Designing an antibody Fv against a Bacillaceae phycobilisome protein

This site posed a problem of mixed chemistry. Its helices and loops set hydrophobic side chains among many glutamates, so a binder had to cover nonpolar surface while leaving the nearby carboxylates with water or polar partners.

Target, a phycobilisome protein from Bacillaceae, possibly a single domain: MNLLEKEKIVEKLFVRFYEEYPDLERFGENGKKRTKEDINYHFQYMETAYSLLNKKVFHDYIIWLSEVLETRGVGRQLLYINLEWIAQELQVLDETEEIGFFLEILAEGMELIKSSNQGE

Starting Fv: VH: EVQLQQSGAELVKPGASVKLSCTASGFSSPSASIHWVKQRPEKGLEWIGRIYSFFRIAKYDPKFQDKATITADTSSNTAYLQLSSLTSEDTAVYYCAGGKFFSFAYWGQGTTLTVSS VL: DIQMTQSPASLSASVGETVTITCRASGNIDGKLAWYQQKQGKSPQLLVYNANNLFDGVPSRFSGSGSGTQYSLKINSLQPEDFGSYYCQHTLSLPPTFGGGTKLEIK

In silico complex, binder last:
């Protein structure tokens, strides 16, 4: 994926998270750093899954991160929203095979998070 | 085993609309895209557009933007192709297809549409 | 949009012969090319993806090659069941356009 396009999306979503979820300020400046890092990791794992043609790379990452965020009191629902917002941004781009692959695994990741919520 | 099952043949008059269906079963991923392809003997295969049923957002080849509407029903794993203002140019076999992104590993059996006076 | 030019439009060959079908893209497609076989009255079937990967169950007498804008499908030791039409398609991006097709007839 184009580096400049990725960086624009990461910054846009970071700003949007703090505008729509101001309670995230409770995690301080370290929380802001982690939020931006996590968006970048979502892209990194999607790109790795694509390069290996292995969706489990992203699925296993989402399952793990969902549990981490829930355990730390951030909430797995914010991860669901993050994936949804990434998918929204990707759908306005010219669609390559890579973007199509990302949309598929984003949808699958959102379903995995939803299934985890049934146990609450 | 992935299967794409399409609706039956249609015989319609010019100026009408028609809605064709494609029901998916056996997919390991419910988020897979469904693509629509038109085939006329002299024009070969033409990609119409695709939809992700999960996101319900369709994209089209510009040639079909004003002719075709692609929708989906996630609960029934069904995608639809609606064709409007039918003319003789719309007489064709219409396929749904999917798998391996834009390399279509799975195809429906095709639906024959005949537009005739 | 990338346009695909496929040749020849038709081809006659005998069982046991080797045939080659070619496809040219109007711009670099970076190996993102698929080949399909379609028998009379049937749906297309994927043969090759990403230029040179055989799809599951496709006989090894089929092979794809090429890079950039020039691609080929080769059928070694032609069999009677290979009769039909063949299409290339770029798979780089939307719209994933098809070539015009090649009708392969057995002599």
């Amino acid at each position: 994926m184009n580096l400049l396009e990725k960086e624009k999306i990461v910054e846009k979503l970071f700003v949007r998270f703090y505008e729509e979820y101001p309670d995230l300020e409770r995690f301080g400046e370290n929380g802001k750093k982690r939020t931006k890092e996590d968006i970048n990791y979502h892209f990194q794992y999607m790109e790795t899954a694509y390069s290996l043609l292995n969706k489990k790379v992203f699925h296993d990452y989402i399952i793990w991160l969902s549990e981490v965020l829930e355990t730390r009191g951030v909430g797995r629902q914010l991860l669901y929203i993050n994936l949804e917002w990434i998918a929204q941004e990707l759908q306005v781009l010219d669609e390559t095979e890579e973007i199509g692959f990302f949309l598929e695994i984003l949808a699958e990741g959102m379903e995995l998070i939803k299934s985890s919520n049934q146990g609450e | 085993e992935v299967q794409l099952q399409q609706s039956g043949a249609e015989l319609v008059k010019p100026g009408a609309s028609v809605k064709l269906s494609c029901t998916a079963s056996g997919f390991s991923s419910p988020s897979a895209s469904i693509h629509w392809v038109k085939q006329r003997p002299e024009k070969g295969l033409e990609w119409i557009g695709r939809i992700y049923s999960f996101f319900r957002i369709a994209k089209y080849d510009p040639k079909f933007q004003d002719k075709a509407t692609i929708t989906a029903d996630t609960s029934s794993n069904t995608a639809y192709l609606q064709l409007s203002s039918l003319t003789s140019e719309d007489t064709a076999v219409y396929y749904c297809a999917g798998g391996k992104f834009f390399s279509f590993a799975y195809w429906g059996q095709g639906t024959t549409l005949t537009v005739s006076s | 949009d990338i346009q695909m030019t496929q040749s020849p439009a038709s081809l006659s060959a005998s069982v046991g012969e080797t045939v080659t079908i070619t496809c040219r893209a109007s711009g670099n497609i970076d190996g993102k090319l698929a080949w399909y076989q379609q028998k009379q009255g049937k749906s297309p079937q994927l043969l090759v993806y990403n230029a040179n990967n055989l799809f599951d169950g496709v006989p090894s007498r089929f092979s794809g090659s090429g890079s950039g804008t020039q691609y080929s499908l080769k059928i070694n030791s032609l069999q009677p069941e290979d009769f039909g039409s063949y299409y290339c398609q770029h798979t780089l991006s939307l719209p994933p356009t098809f070539g015009g097709g090649t009708k392969l007839e057995i002599k």

Nothing was measured in a laboratory: every structure and outcome here was computed. Residues are numbered sequentially along each chain, not by an antibody scheme. Each step was compared with the parent, the best design up to that point.

1. Serine went in place of heavy Lys59, leucine in place of heavy Phe101 and Phe102, and glutamate in place of light Leu94. The lysine had paired with target Glu95, the rings had covered target Glu95 through Glu97, Phe101 and Glu104, and Leu94 had held Glu95. The variant was predicted to be far less able to bind, and was dropped. No reliable pose emerged, although removing a positive charge and adding a negative one near Glu95 plausibly hurt.

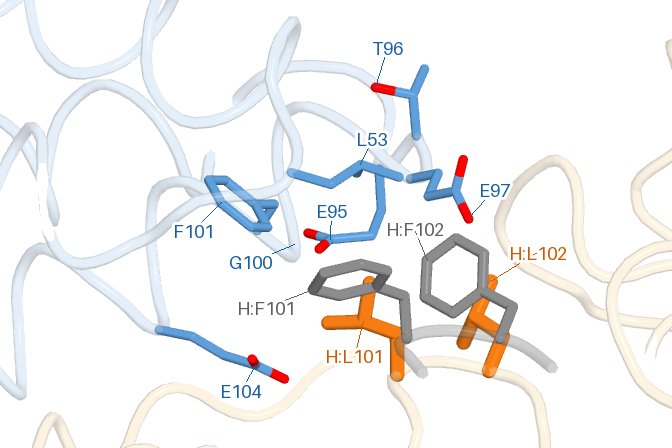
Leucine in place of heavy Phe101 and Phe102 near target Glu97 and Phe101, with old side chains gray, new ones orange and target residues blue. Here and below, any dashes link polar atoms that lie close in one sampled model; some don't hold up in repeat predictions, and the text doesn't count them.

2. Proline went in place of heavy Ser31, which had touched target Glu104, Ala107 and Glu108 and hydrogen-bonded to Glu108. The change was computed to hinder binding, so the parent stayed. Proline made no lasting contact, and heavy Ser29 also lost its bond to Glu108. In this setting, a new contact between heavy Ala32 and Glu104 apparently could not compensate.

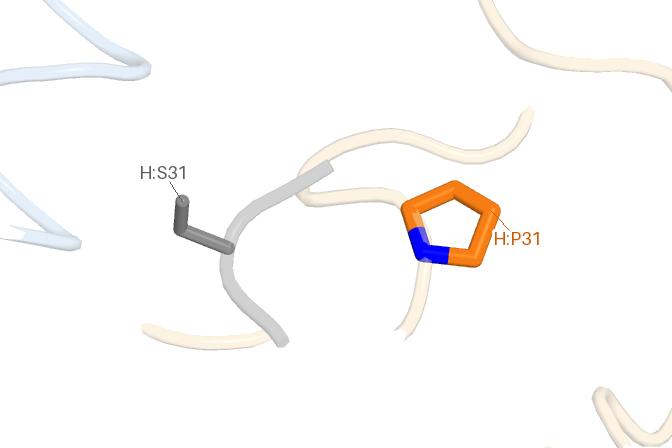
Proline in place of heavy Ser31, with the old binder laid onto the new pose and no target residue close enough to draw.

3. Threonine went in place of light Lys32, which had lain against target Glu97 in a salt bridge. Predicted binding went down, and lysine was kept. Threonine scarcely reached Glu97, probably because a short, neutral side chain could replace neither the length nor the charge.

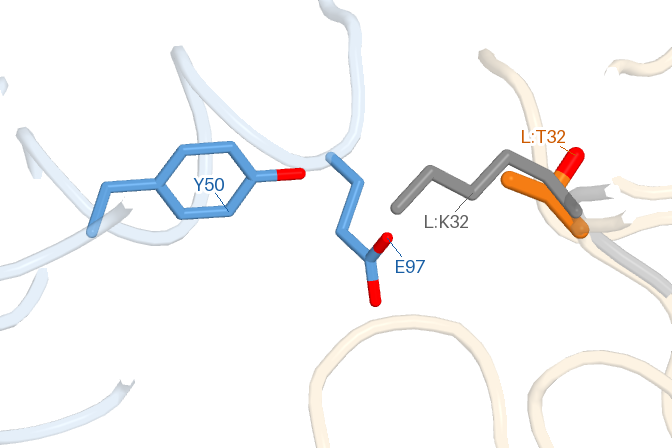
Threonine in place of light Lys32, with target Tyr50 and Glu97.

4. Aspartate went in place of heavy Phe55, tyrosine in place of heavy Phe101, threonine in place of light Asn50, and isoleucine in place of light Leu92. Phe55 had covered target Ala87, Gln91, Leu103, Ala107 and Met110, and the other three had all met Glu97. The modelled interaction suffered greatly, and the set was discarded. Without a dependable pose no change could be singled out, but a carboxylate on that largely hydrophobic patch was a likely liability.

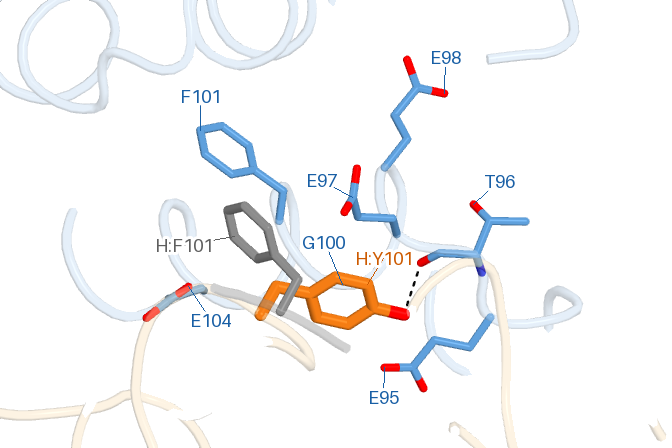
Tyrosine in place of heavy Phe101, with target Glu97, Phe101 and Glu104.

5. Histidine went in place of light Asn50 and leucine in place of light Thr91, both of which had only grazed target Glu97. The pair was predicted to bind about as well as the parent, which stayed. Histidine touched target Leu53 and hydrogen-bonded to Glu97, while leucine remained marginal. Losses elsewhere, including heavy Ser29's bond to target Glu108, may have offset the gains.

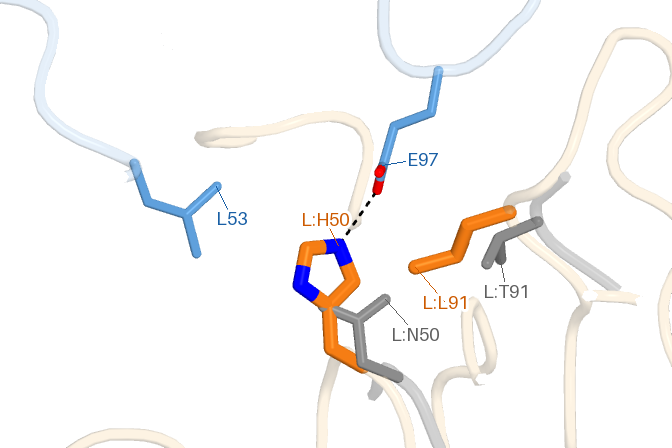
Histidine in place of light Asn50 and leucine in place of light Thr91, with target Leu53 and Glu97.

6. In the heavy chain, valine went in place of Tyr52, isoleucine in place of Phe55, histidine in place of Lys59, and asparagine in place of Phe101. Tyr52 had hydrogen-bonded to target Glu95 and Gly100 and touched Leu103. The others had met the hydrophobic patch, Glu95 and target Phe101, respectively. Binding was expected to weaken sharply, and nothing was kept. No pose could be trusted, perhaps because several supports were disturbed at once.

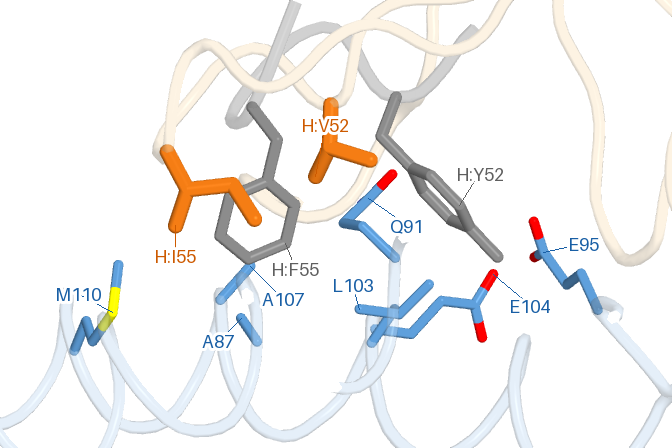
Isoleucine in place of heavy Phe55 and valine in place of heavy Tyr52, with target Glu95, Leu103, Ala107 and Met110.

7. Tyrosine went in place of heavy Phe55, on the hydrophobic patch, and alanine in place of light Ser93, which had rested on target Thr96. This variant was predicted to be better able to bind and became the parent. Tyrosine preserved the ring's packing and added hydrogen bonds to the backbone of target Leu103 and Ala107, while alanine still touched Thr96. The hydroxyl was the likelier cause, though the changes were not separated.

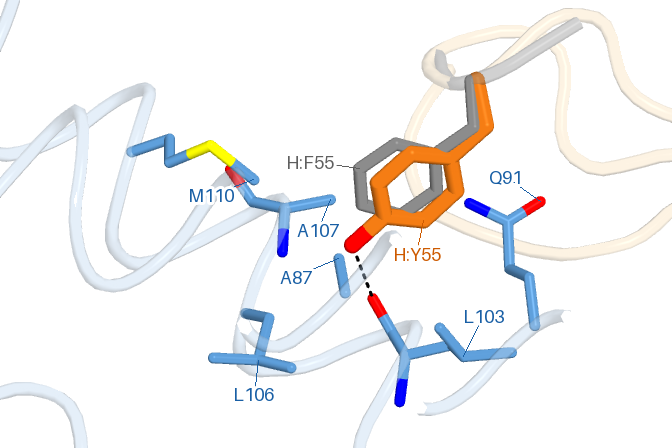
Tyrosine in place of heavy Phe55, with target Ala87, Leu103, Ala107 and Met110.

8. Lysine went in place of heavy Ser31, serine in place of heavy Ile57, leucine in place of heavy Phe102, and phenylalanine in place of light Asn50. Ser31 had bonded to target Glu108 and Phe102 had covered Glu95 through Glu97, while Ile57 had brushed Gln91 and Asn50 had brushed Glu97. The set was computed to be binding-neutral and was not adopted. Lysine lay along target Ala107, Glu108 and Glu111 without a salt bridge, serine bonded to Gln91, and phenylalanine reached Leu53 and Glu97. Leucine retained only Glu97, so gains and losses may have balanced.

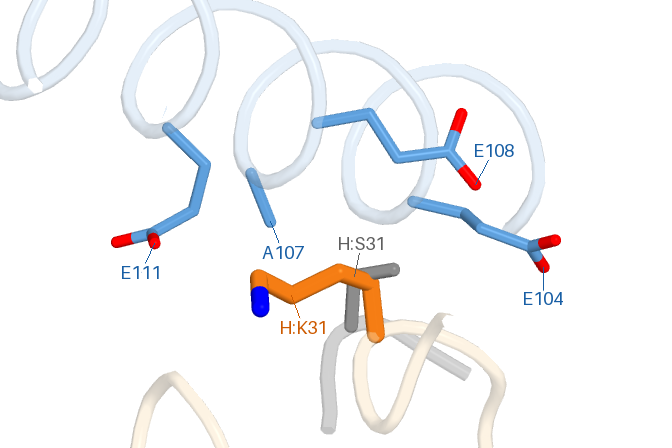
Lysine in place of heavy Ser31, with target Ala107, Glu108 and Glu111.

9. Leucine went in place of heavy Phe54, which had covered target Ala107, Met110 and Glu111, and threonine in place of heavy Ile57, beside target Gln91. Predicted binding fell, and the parent stood. Threonine hydrogen-bonded to Gln91, but leucine touched only Ala107, and light Lys32 lost a bond to target Tyr50. The smaller side chain at heavy 54 probably left too much helix uncovered.

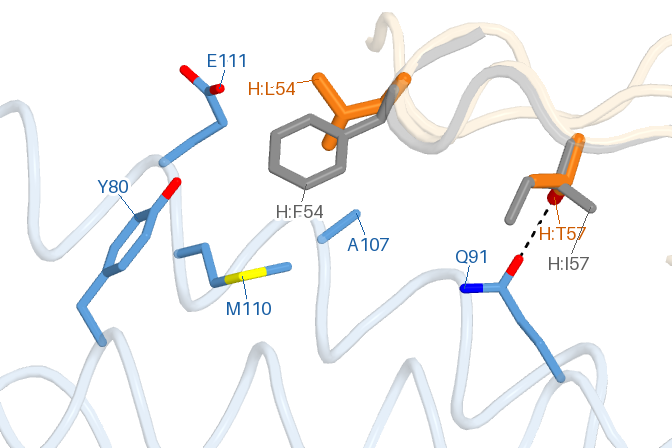
Leucine in place of heavy Phe54 and threonine in place of heavy Ile57, with target Gln91, Ala107, Met110 and Glu111.

10. Valine went in place of heavy Tyr55, on the hydrophobic patch, and asparagine in place of light Leu94, which had packed against target Glu95 and bonded to it backbone to backbone. The computed interaction suffered badly, and both were rejected. Valine reached only target Met110, asparagine hardly met Glu95, and heavy Lys59 lost its salt bridge. Two separate footholds seemed to have loosened together.

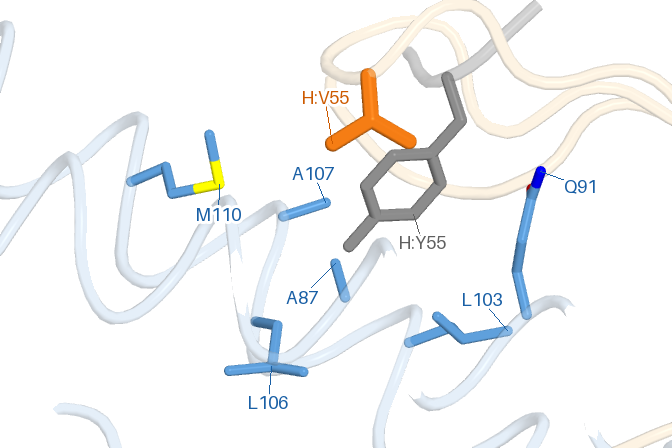
Valine in place of heavy Tyr55, with target Leu103, Ala107 and Met110.

11. Phenylalanine went in place of heavy Tyr55, which had bonded to the target backbone, and leucine in place of light Thr91, at the edge of target Glu97. The variant was predicted to bind far worse than the parent and was dropped. The ring kept most of its packing but lost its hydrogen bonds, and heavy Phe101 and Phe102 shifted their contacts. Since this leucine had been tolerated in step 5, suspicion fell on the missing hydroxyl, though the leucine may have contributed.

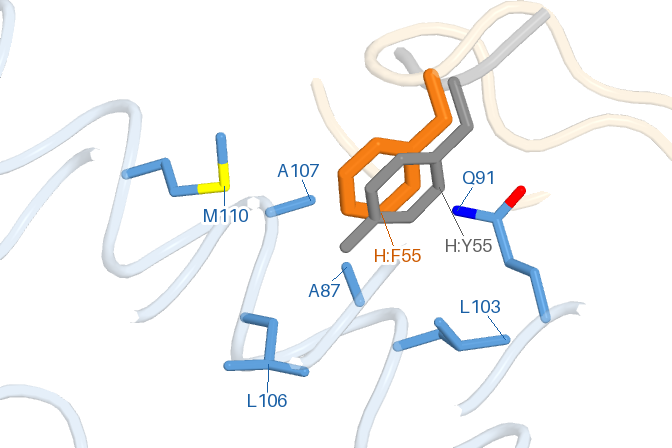
Phenylalanine in place of heavy Tyr55, with target Leu103, Ala107 and Met110.

12. Alanine went in place of heavy Phe101, which had touched target Glu97, Phe101 and Glu104, and valine in place of light Thr91, near Glu97. Binding was expected to persist about unchanged, so the parent remained. Alanine kept only Glu97, valine stayed peripheral, and heavy Ser33 gained bonds to Glu104 as others were lost. The large ring was apparently dispensable.

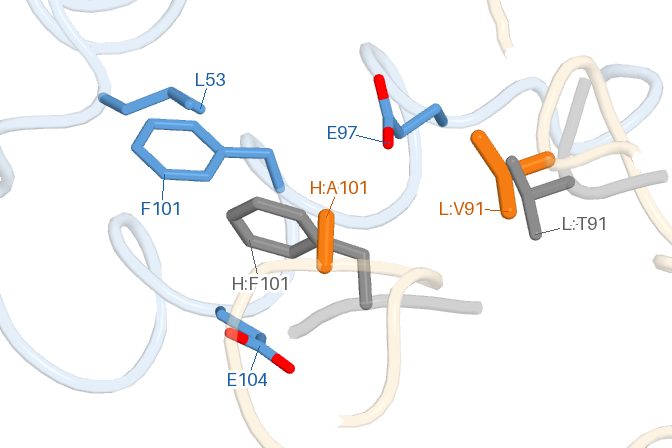
Alanine in place of heavy Phe101 and valine in place of light Thr91, with target Glu97, Phe101 and Glu104.

13. Leucine went in place of heavy Phe102, which had covered target Glu95, Thr96 and Glu97. The variant was predicted to be about as able to bind, and was not carried forward. Leucine held no persistent contact, and heavy Tyr52 lost its bond to Glu95. As step 8 had suggested, these contacts probably contributed little.

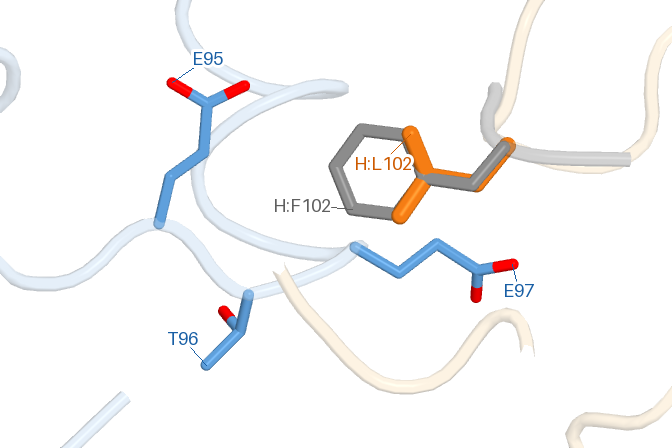
Leucine in place of heavy Phe102, with target Glu95, Thr96 and Glu97.

14. Valine went in place of heavy Phe101, which had lain against target Glu97, Phe101 and Glu104. The change was computed to help binding, giving a new parent. Valine kept Glu97 and target Phe101, gave up Glu104 and gained Gly100. A compact, branched side chain probably fitted closely where glycine left the helix exposed, while offering more surface than alanine.

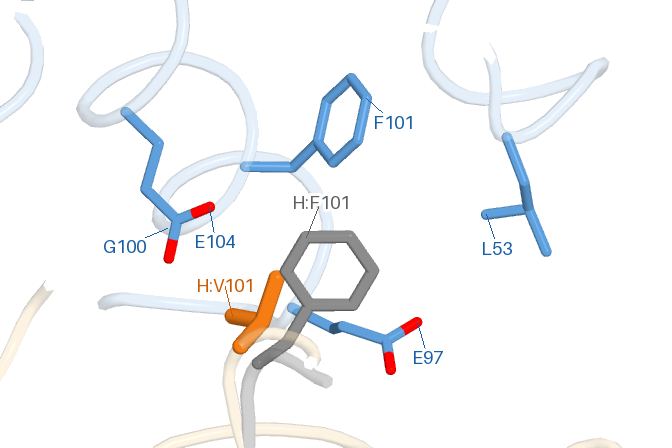
Valine in place of heavy Phe101, with target Glu97, Gly100 and Phe101.

15. Asparagine went in place of heavy Ser31, which had met target Glu104 and Glu108. In the light chain, methionine went in place of Asn50 and histidine in place of Thr91, both near target Glu97, and lysine in place of Ala93, on Thr96. Predicted binding stayed flat, and the parent was retained. Asparagine touched target Ala107, methionine stayed marginal, and lysine kept Thr96. Histidine bonded to Glu97 as light Lys32 lost its packing there, possibly an even trade.

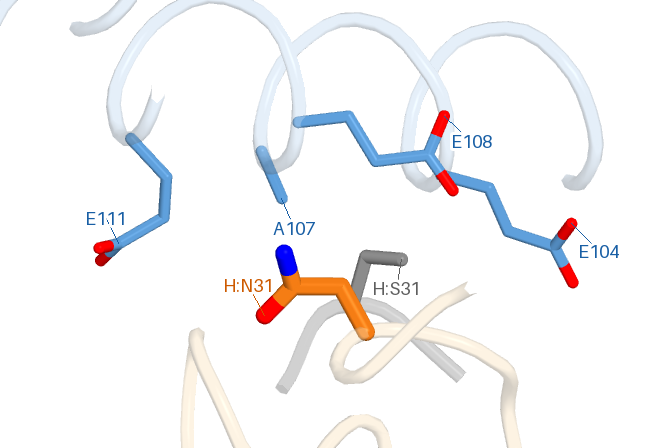
Asparagine in place of heavy Ser31, with target Glu104, Ala107 and Glu108.

16. Histidine went in place of both heavy Ser29, which had skimmed target Glu108, and light Leu94, which had held Glu95. The modelled interaction suffered, and neither was kept. His29 packed against Glu108. His94 preserved the backbone bond but not the packing, and heavy Lys59 lost its salt bridge. As in step 10, leucine may have helped organize the contacts around Glu95.

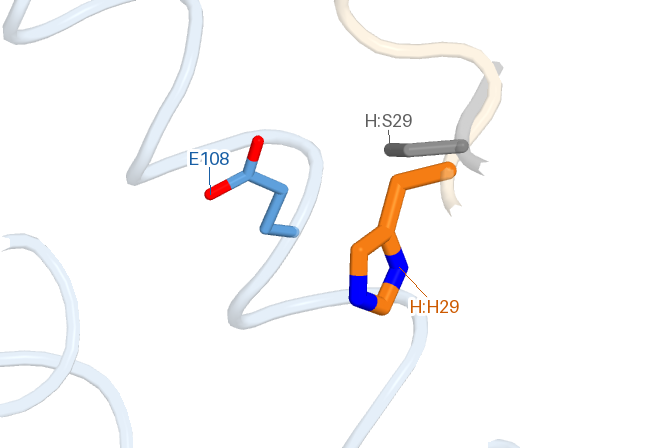
Histidine in place of heavy Ser29, with target Glu108.

17. In the heavy chain, proline went in place of Ser31, isoleucine in place of Tyr52, and threonine in place of both Ile57 and Ala58. Ser31 had bonded to target Glu108, Tyr52 had met Glu95, Gly100 and Leu103, Ile57 had grazed Gln91, and Ala58 had made no lasting contact. The variant was predicted to bind better than the parent and replaced it. Isoleucine kept Leu103, Thr57 packed against and bonded to Gln91, and heavy Ala32 and Ser33 engaged Glu104. Pro31 and Thr58 made no steady contact. Proline alone had been unfavorable, and Thr57 had appeared in a losing pair, so the benefit probably depended on the combination.

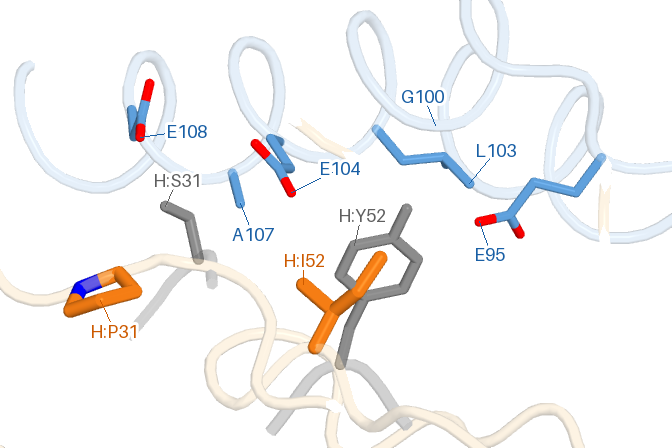
Isoleucine in place of heavy Tyr52 and proline in place of heavy Ser31, with target Glu95, Leu103, Glu104 and Glu108.

The best design combined the changes from steps 7, 14 and 17. It had a confidently modelled interface and was predicted to bind far better than the starting Fv.

Final Fv: VH: EVQLQQSGAELVKPGASVKLSCTASGFSSPPASIHWVKQRPEKGLEWIGRIISFYRTTKYDPKFQDKATITADTSSNTAYLQLSSLTSEDTAVYYCAGGKVFSFAYWGQGTTLTVSS VL: DIQMTQSPASLSASVGETVTITCRASGNIDGKLAWYQQKQGKSPQLLVYNANNLFDGVPSRFSGSGSGTQYSLKINSLQPEDFGSYYCQHTLALPPTFGGGTKLEIK

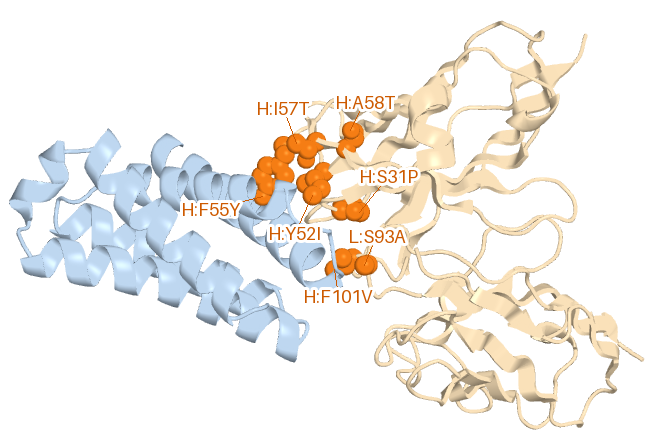
The whole final complex, with the target pale blue, the binder pale orange and side chains that differ from the start as orange spheres.

The predictions favored aromatic cover for the patch around target Leu103, Ala107 and Met110: phenylalanine at heavy 54, and tyrosine at heavy 55 for its added bonds to the backbone. They favored compact valine at heavy 101, against target Gly100 and Phe101. On the acidic loop, they favored positive partners, with heavy Arg50 and Lys59 at Glu95 and light Lys32 at Glu97, alongside backbone bonds from light Leu92 and Leu94. Small hydroxyl side chains at heavy 33 and 57 met target Glu104 and Gln91, though their separate worth was untested.

The predictions argued against shortening light Lys32 or introducing heavy Pro31 alone. On the evidence of combined changes only, they also disfavored smaller or acidic side chains on the hydrophobic patch and replacements for heavy Lys59 or light Leu94. Extra contacts from light 50 and 91 brought no evident predicted gain.